The target was an Hrp effector candidate protein from Pseudomonas, or possibly one domain of it.

Target sequence: MKARSKKSVGIVALALLMGKVYAAPTPAACPDVSVIKQHQEGQGFVYTAPAPNNQQWRGENPRGDAKDINSIAFKTANIRNRSAITGNAFVACDYEGNSSAGIRMSLETLKVATPVGKAWNGLSCSESNPSLCTFEY

Starting binder sequence: MLEDFNASGLSEEEIVQRILDSEEVRALIRDYLAGGSLFDDFLMHDLKGFSFKQIERIHRAAVAAVQ

The two are predicted to dock like this:
Amino acid sequence: MKARSKKSVGIVALALLMGKVYAAPTPAACPDVSVIKQHQEGQGFVYTAPAPNNQQWRGENPRGDAKDINSIAFKTANIRNRSAITGNAFVACDYEGNSSAGIRMSLETLKVATPVGKAWNGLSCSESNPSLCTFEY
Amino acid sequence: MLEDFNASGLSEEEIVQRILDSEEVRALIRDYLAGGSLFDDFLMHDLKGFSFKQIERIHRAAVAAVQ
């Protein structure tokens, strides 16, 4: 009589039912000018500001001047989809100032951002106060 | 995706020259001249940290040089 070796797998596979919790979208807005830092790099300037998820808003102006930071004001936010050929989705924040002072700051997103609030016309938001152009990503 | 195109720290004139030195990007300009949108899409993403006016100047200069 052959003993039947049955691998006893009396282990219930689900020791933990870890519910897959998708992270809630991260709320964000274009940086207020007061938190933008300017750094000279070569002949131009680089601009940074803190962003969620240990990211930074970043822009640059090869024609810039050290005094530009004192004259720029927020104008628009634009949400951009991923490129078919290059580049990830991002949010762009446009600031205008005197003559050549204007900058764009961008933040790459893992997915296309979602506009939040009534100020958006599709993926575009034109307001003087960046907190009115909020989004989630 | 296209090869890494690093515009950081370059002047606008240097960016235009980098575009003209790249056969892959020149092909995107030819697509634009034929009515396509690939060059616009490339510039909006690769120069996403540049102002719209700067992107427009770069676009115009690069297209003019290819014609």

All structures were computer models, and every effect on binding was predicted from them rather than measured.

Carrying D to S at position 41, the first design was predicted to bind far worse than the starting binder, which served as the parent sequence. In the binder's third helix, D41 had hydrogen-bonded to target S83 and rested against it. The serine variant could not be placed reliably, perhaps because the shorter, uncharged side chain could not keep that bond. The mutation was dropped.

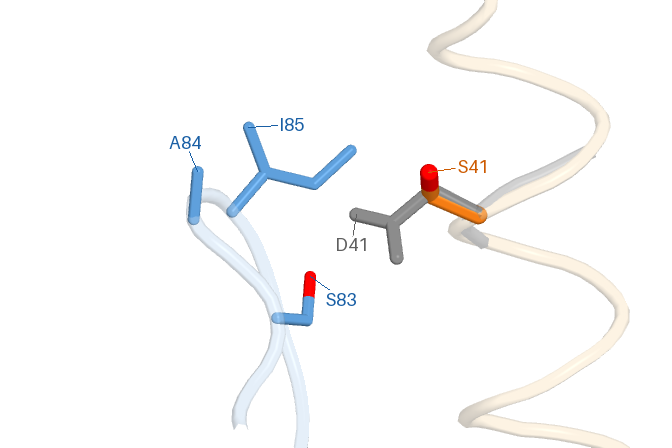
D to S at position 41, overlaid on the parent pose, with the old side chain gray, the new one orange and target S83, A84 and I85 blue. Each close-up shows one of several predicted models, with close polar atoms joined by dashes; the text counts only contacts that most of the models share.

Following M to F at position 44 and R to Q at position 57, the binder was expected to hold the target far less tightly. M44, in the third helix, had only grazed target R80, F90 and R104, while R57, in the fourth, lay against target R63. No dependable complex emerged, and neither mutation could be blamed alone. Both were discarded.

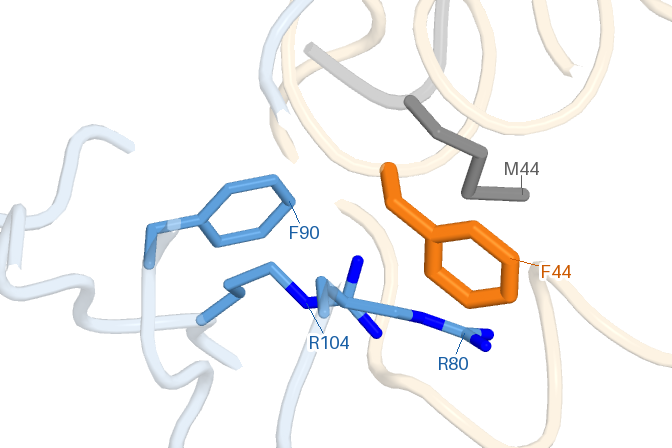
M to F at position 44, with target R80, F90 and R104.

With M to E at position 44 in place, the binder plausibly bound better, according to the prediction. Where methionine had made only glancing contact, glutamate packed against target R80 and formed a salt bridge with it. A negative charge appeared to suit this arginine-bearing patch, and the design became the parent sequence.

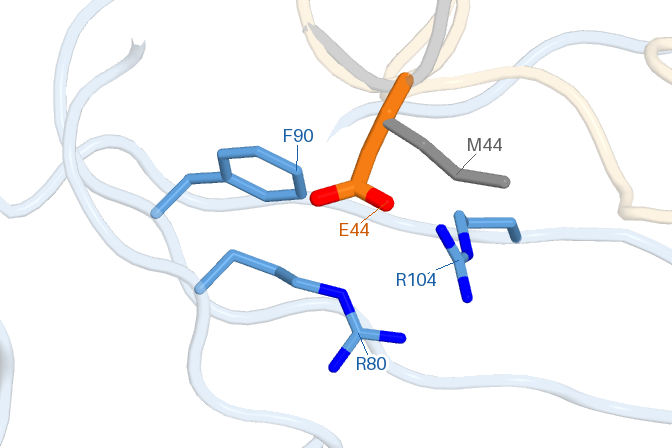
M to E at position 44, with target R80, F90 and R104.

When introduced together, L to E at position 10 and K to L at position 53 severely impaired predicted binding. The binder's loop residue L10 had brushed target E60 and P62, and K53, in its fourth helix, had scarcely reached target S99. Such faint contacts did not explain why the variant lacked a credible placement. Neither mutation was kept.

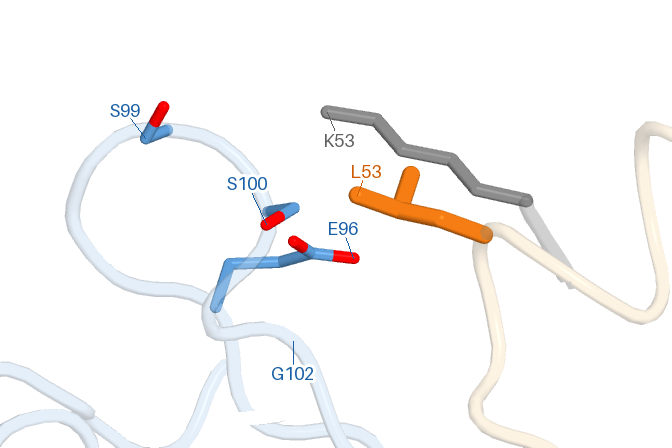
K to L at position 53, with target E96, S99, S100 and G102.

Binding was computed for R to V at position 57, which hurt it badly. Binder R57 had sat against target R63 despite their shared positive charge, so removing it might have looked helpful, yet valine left the binding mode uncertain. The long side chain's packing may have outweighed the repulsion, or the branched valine may have suited the helix poorly. Arginine stayed.

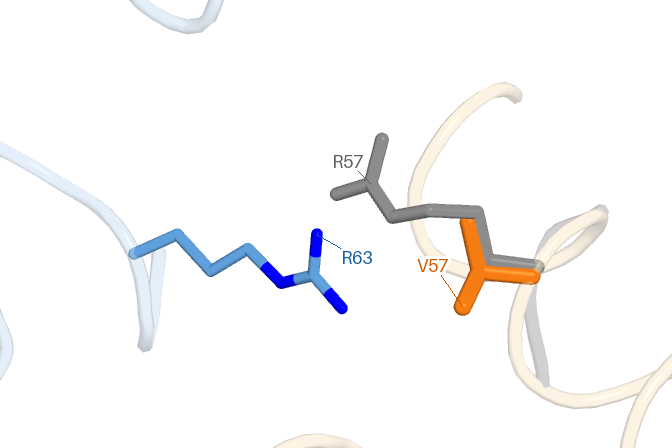
R to V at position 57, overlaid on the parent pose, with target R63.

Between the parent sequence and the design with G to H at position 49, neither was the clearly better predicted binder. This loop position kept its backbone hydrogen bond to the backbone of target E60. Histidine added packing against target R58 and hydrogen bonds to the R58 backbone and target S106, while binder S8 and K48 gained hydrogen bonds too. Losses may have offset this, as binder H45, F52 and Q54 gave up contacts with target T86, R104 and N61, respectively. Glycine was retained.

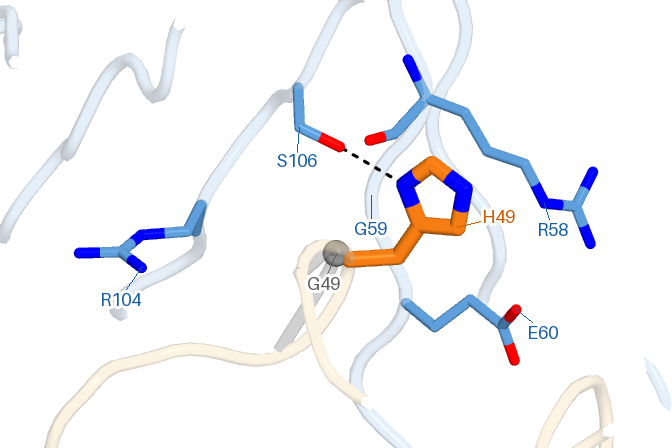
G to H at position 49, with target R58, G59, E60, R104 and S106.

Carrying K to P at position 48, the binder was essentially unchanged in predicted binding. The loop lysine had lain across target F90, S106 and E108, forming a salt bridge with E108. Proline kept only the F90 contact, and binder D41 stopped packing against target S83. The salt bridge therefore seemed dispensable, but the mutation was not carried forward.

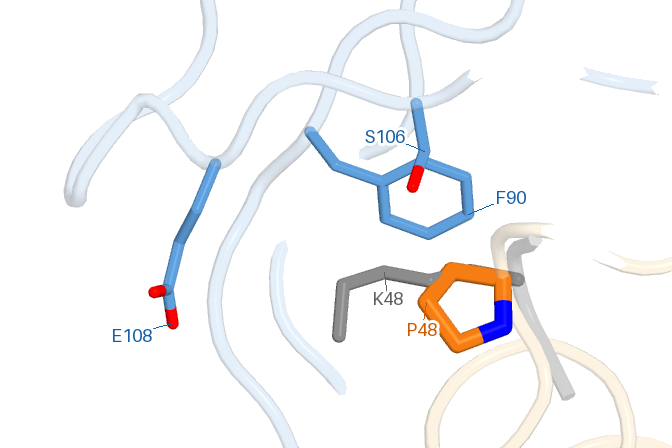
K to P at position 48, with target F90, S106 and E108.

After Q to F at position 54, the binder was expected to bind much less tightly. This fourth-helix glutamine had touched target N61 and hydrogen-bonded to it. Phenylalanine, which gave no trustworthy complex, could not offer that bond. Since the bond had also vanished in the H49 design without net harm, the ring's bulk may have mattered too. The mutation was rejected.

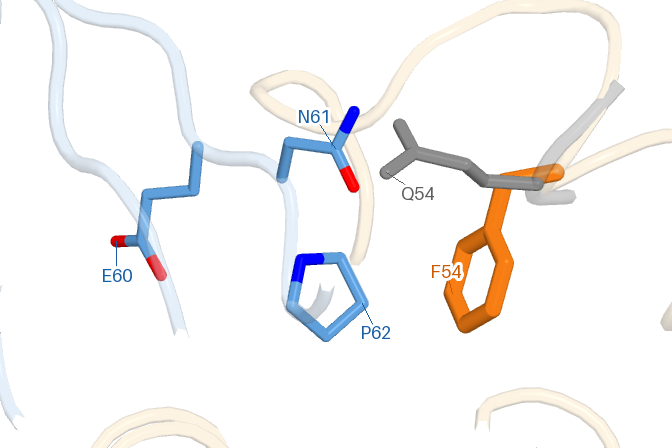
Q to F at position 54, with target E60, N61 and P62.

With R to Y at position 57 in place, the modelled binder plausibly bound worse. Arginine's packing against target R63 was gone, and tyrosine found no consistent partner. Binder H45 and D46 also lost contacts with target T86, as did binder F52 with target R104. The setback was milder than with valine, but again suggested that R57 was useful, and it remained.

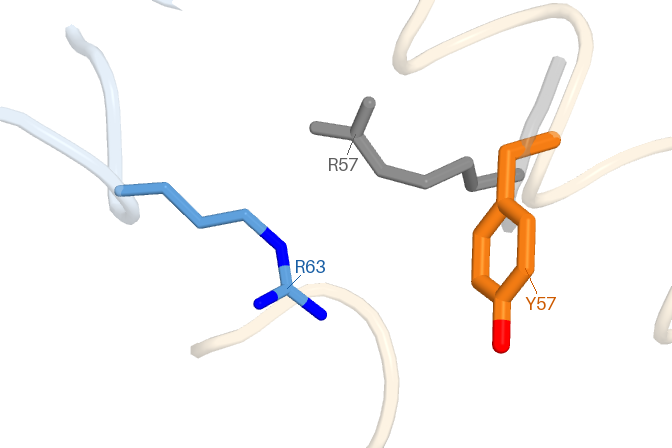
R to Y at position 57, with target R63.

When introduced into the parent sequence, E to Y at position 44 greatly impaired predicted binding. It removed the charge that had paired with target R80, and the binder had no well-defined position on the target. This supported the view that the site favored an acid over a large neutral side chain. E44 was kept.

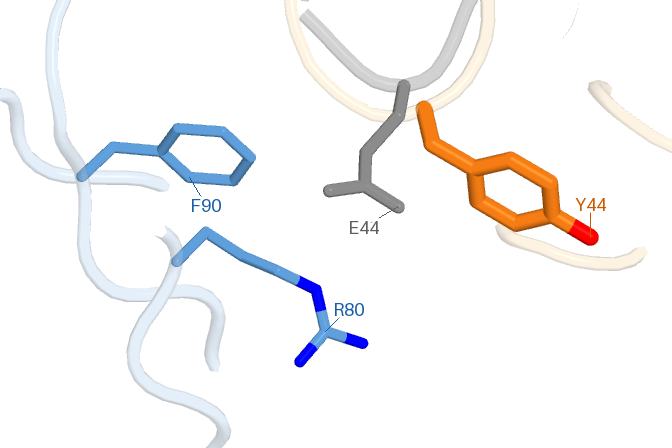
E to Y at position 44, overlaid on the parent pose, with target R80 and F90.

Binding was modelled for D to F at position 41, which weakened it sharply. Phenylalanine could not reproduce aspartate's hydrogen bond to target S83, and no reliable arrangement was found. With both a small polar and a large nonpolar replacement faring badly, the carboxylate itself seemed important, and D41 stayed.

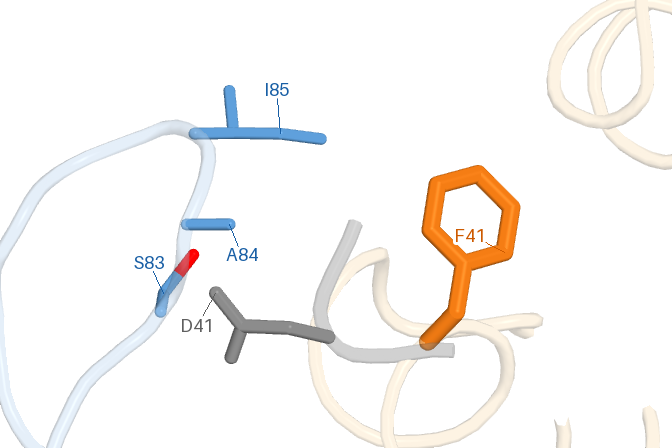
D to F at position 41, with target S83, A84 and I85.

Of the parent sequence and the design with E to Q at position 12 and L to F at position 38, the better predicted binder was the parent, by a wide margin. E12, in the first helix, had formed a salt bridge with target R63, and L38, in the third, had packed against target I85. The variant's placement was too uncertain to interpret. Lost charge or crowding could have been responsible, and both mutations were dropped.

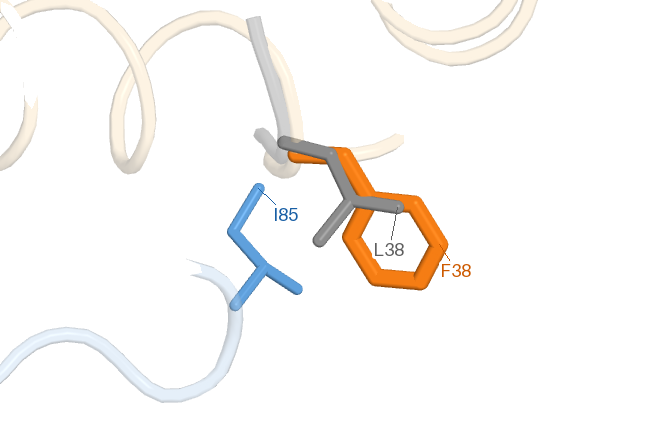
L to F at position 38, overlaid on the parent pose, with target I85.

Carrying M to K at position 1, the binder was strongly impaired in predicted binding. Its terminal methionine had rested on target I85, and lysine yielded no convincing complex. A charged side chain was probably a poor neighbor for that hydrophobic residue, so M1 remained.

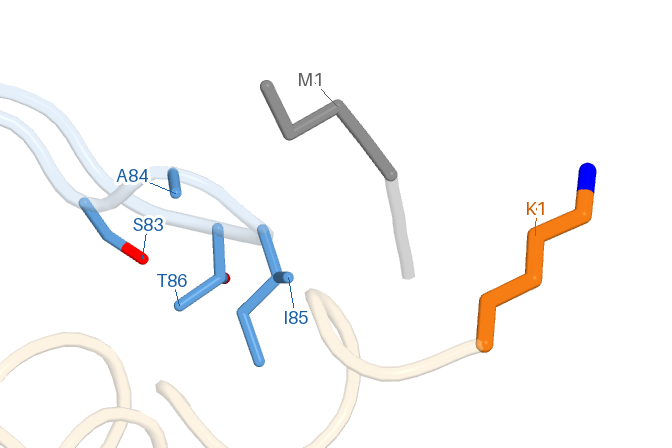
M to K at position 1, overlaid on the parent pose, with target S83, A84, I85 and T86.

Following S to Y at position 8, the binder was predicted to bind far less tightly. Like the loop serine, tyrosine hydrogen-bonded to target R58, and it added packing against target V46, R58 and E60. Binder D41 also gained a bond to the backbone of target A84. However, binder E44 lost its packing against target R80, and binder H45 and D46 lost contacts with target T86. Accommodating the ring may have shifted the third helix. The mutation was discarded.

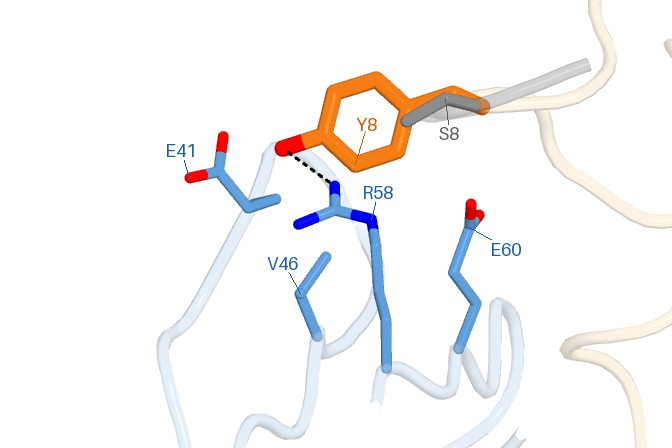
S to Y at position 8, with target E41, V46, R58 and E60.

With D to S at position 46 in place, the prediction was that the binder bound better. This third-helix aspartate had hydrogen-bonded to target T86, which serine hardly reached, and binder F52 lost its packing against target R104. The contacts did not explain the gain, though they suggested that the T86 bond was unnecessary. This design, with E44 and S46, became the parent sequence.

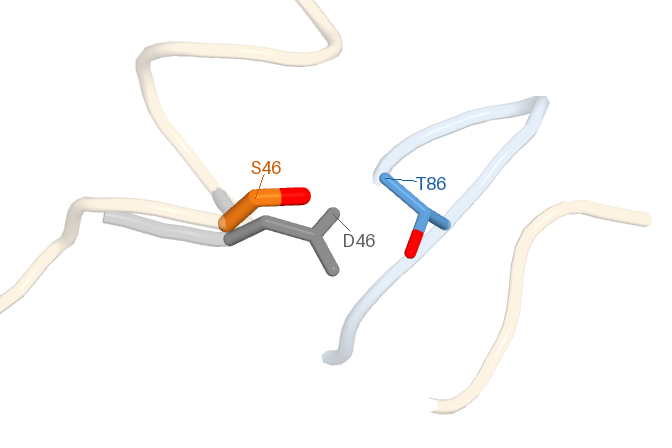
D to S at position 46, with target T86.

When introduced into this binder, L to K at position 10 had no appreciable effect on predicted binding. Like leucine, lysine only skimmed target E60 and P62. A new hydrogen bond from binder S8 to target E60 and packing of binder F42 against target T86 brought no evident benefit, and L10 was retained.

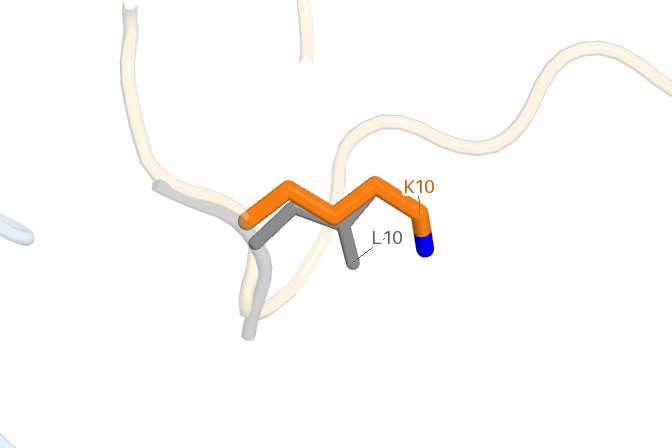
L to K at position 10, with no target residue near enough to be drawn.

Binding was computed for E to Y at position 3, which neither clearly helped nor hurt. The loop glutamate had lain just within reach of target T86, whereas tyrosine covered both I85 and T86, and binder F42 also met target T86. The extra packing apparently added little, and the mutation was not adopted.

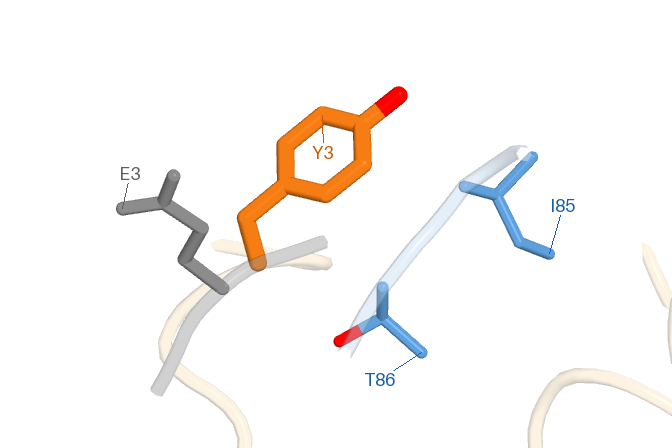
E to Y at position 3, with target I85 and T86.

Of the parent sequence and the design with F to H at position 50 and F to P at position 52, the better predicted binder was the new design. In the loop, histidine preserved phenylalanine's packing against target E60 and P62 and added a hydrogen bond to E60. Early in the fourth helix, where F52 had lacked a stable partner, proline settled against target D94 and R104. Binder E44 also gained a salt bridge to target R104. A polar ring beside an acid and a proline near a helix start both made chemical sense, but neither could be credited alone. Both entered the parent sequence.

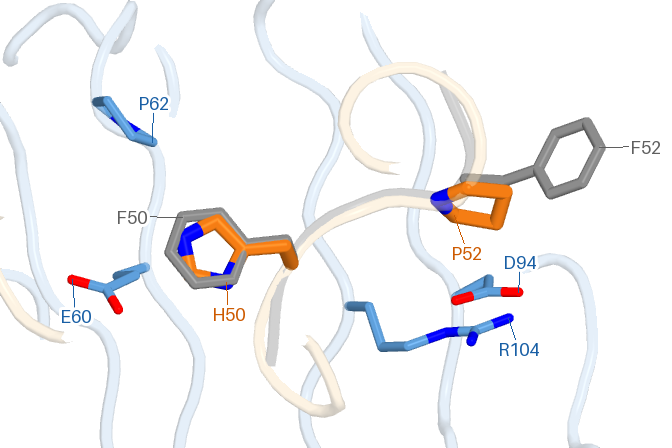
F to H at position 50 and F to P at position 52, with target E60, P62, D94 and R104.

Carrying E to M at position 12, the binder was about level with the parent sequence in predicted binding. Methionine gave up the salt bridge to target R63 but packed against both P62 and R63, while binder R57 lost its packing there. Binder E13 formed a salt bridge with target R63 instead, which may have compensated. E12 was kept.

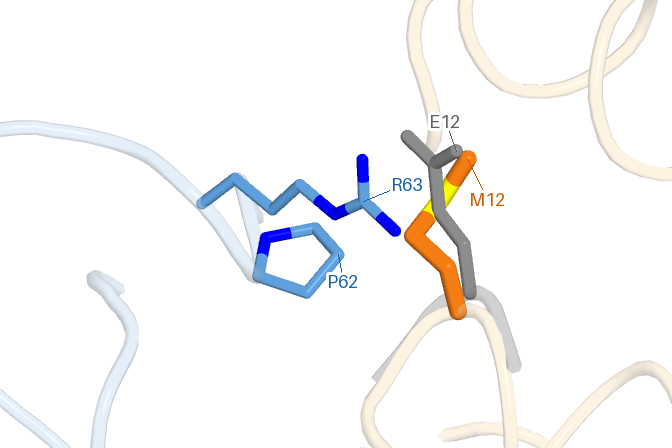
E to M at position 12, with target P62 and R63.

The best design overall combined M to E at position 44, D to S at position 46, F to H at position 50 and F to P at position 52. It was predicted to bind far better than the starting binder, and its interface was modelled with confidence.

Final binder sequence: MLEDFNASGLSEEEIVQRILDSEEVRALIRDYLAGGSLFDDFLEHSLKGHSPKQIERIHRAAVAAVQ

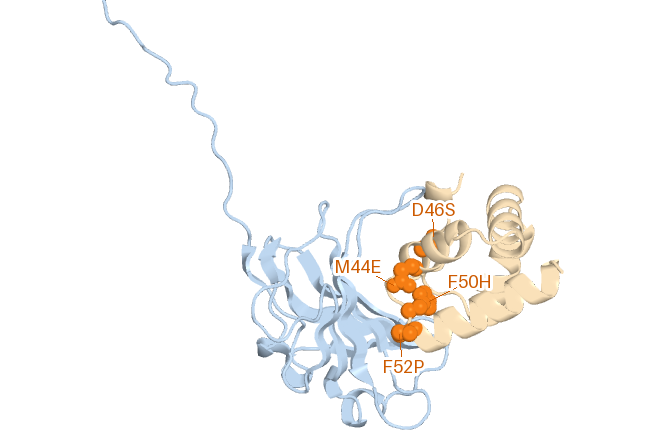
The whole final complex, with the target pale blue, the binder pale orange and the side chains that differed from the start as orange spheres.

Overall, the predictions favored a third helix with acids at binder positions 41 and 44, the former bonding to target S83 and the latter pairing with target R80 and R104. Beside them, H45, which was never varied, bonded to the backbone of target N81 and S83, and serine was preferred to aspartate at position 46. Leucines at binder positions 2, 28 and 38 gave target I85 hydrophobic partners. Further along the binder, the backbone at position 49 bonded to target E60, and H50 with P52 was favored as a pair, facing target E60, P62, D94 and R104. The predictions also favored a small S8 at target R58, along with keeping Q54 and R57, the latter despite its like charge with target R63.

The changes to avoid, by the same predictions, were aromatic side chains at binder positions 8, 41, 44, 54 and 57, serine at 41, valine at 57 and lysine at 1. Positions 3, 10, 12, 48 and 49 each tolerated the mutation tried alone there, and added contacts did not by themselves mean better predicted binding.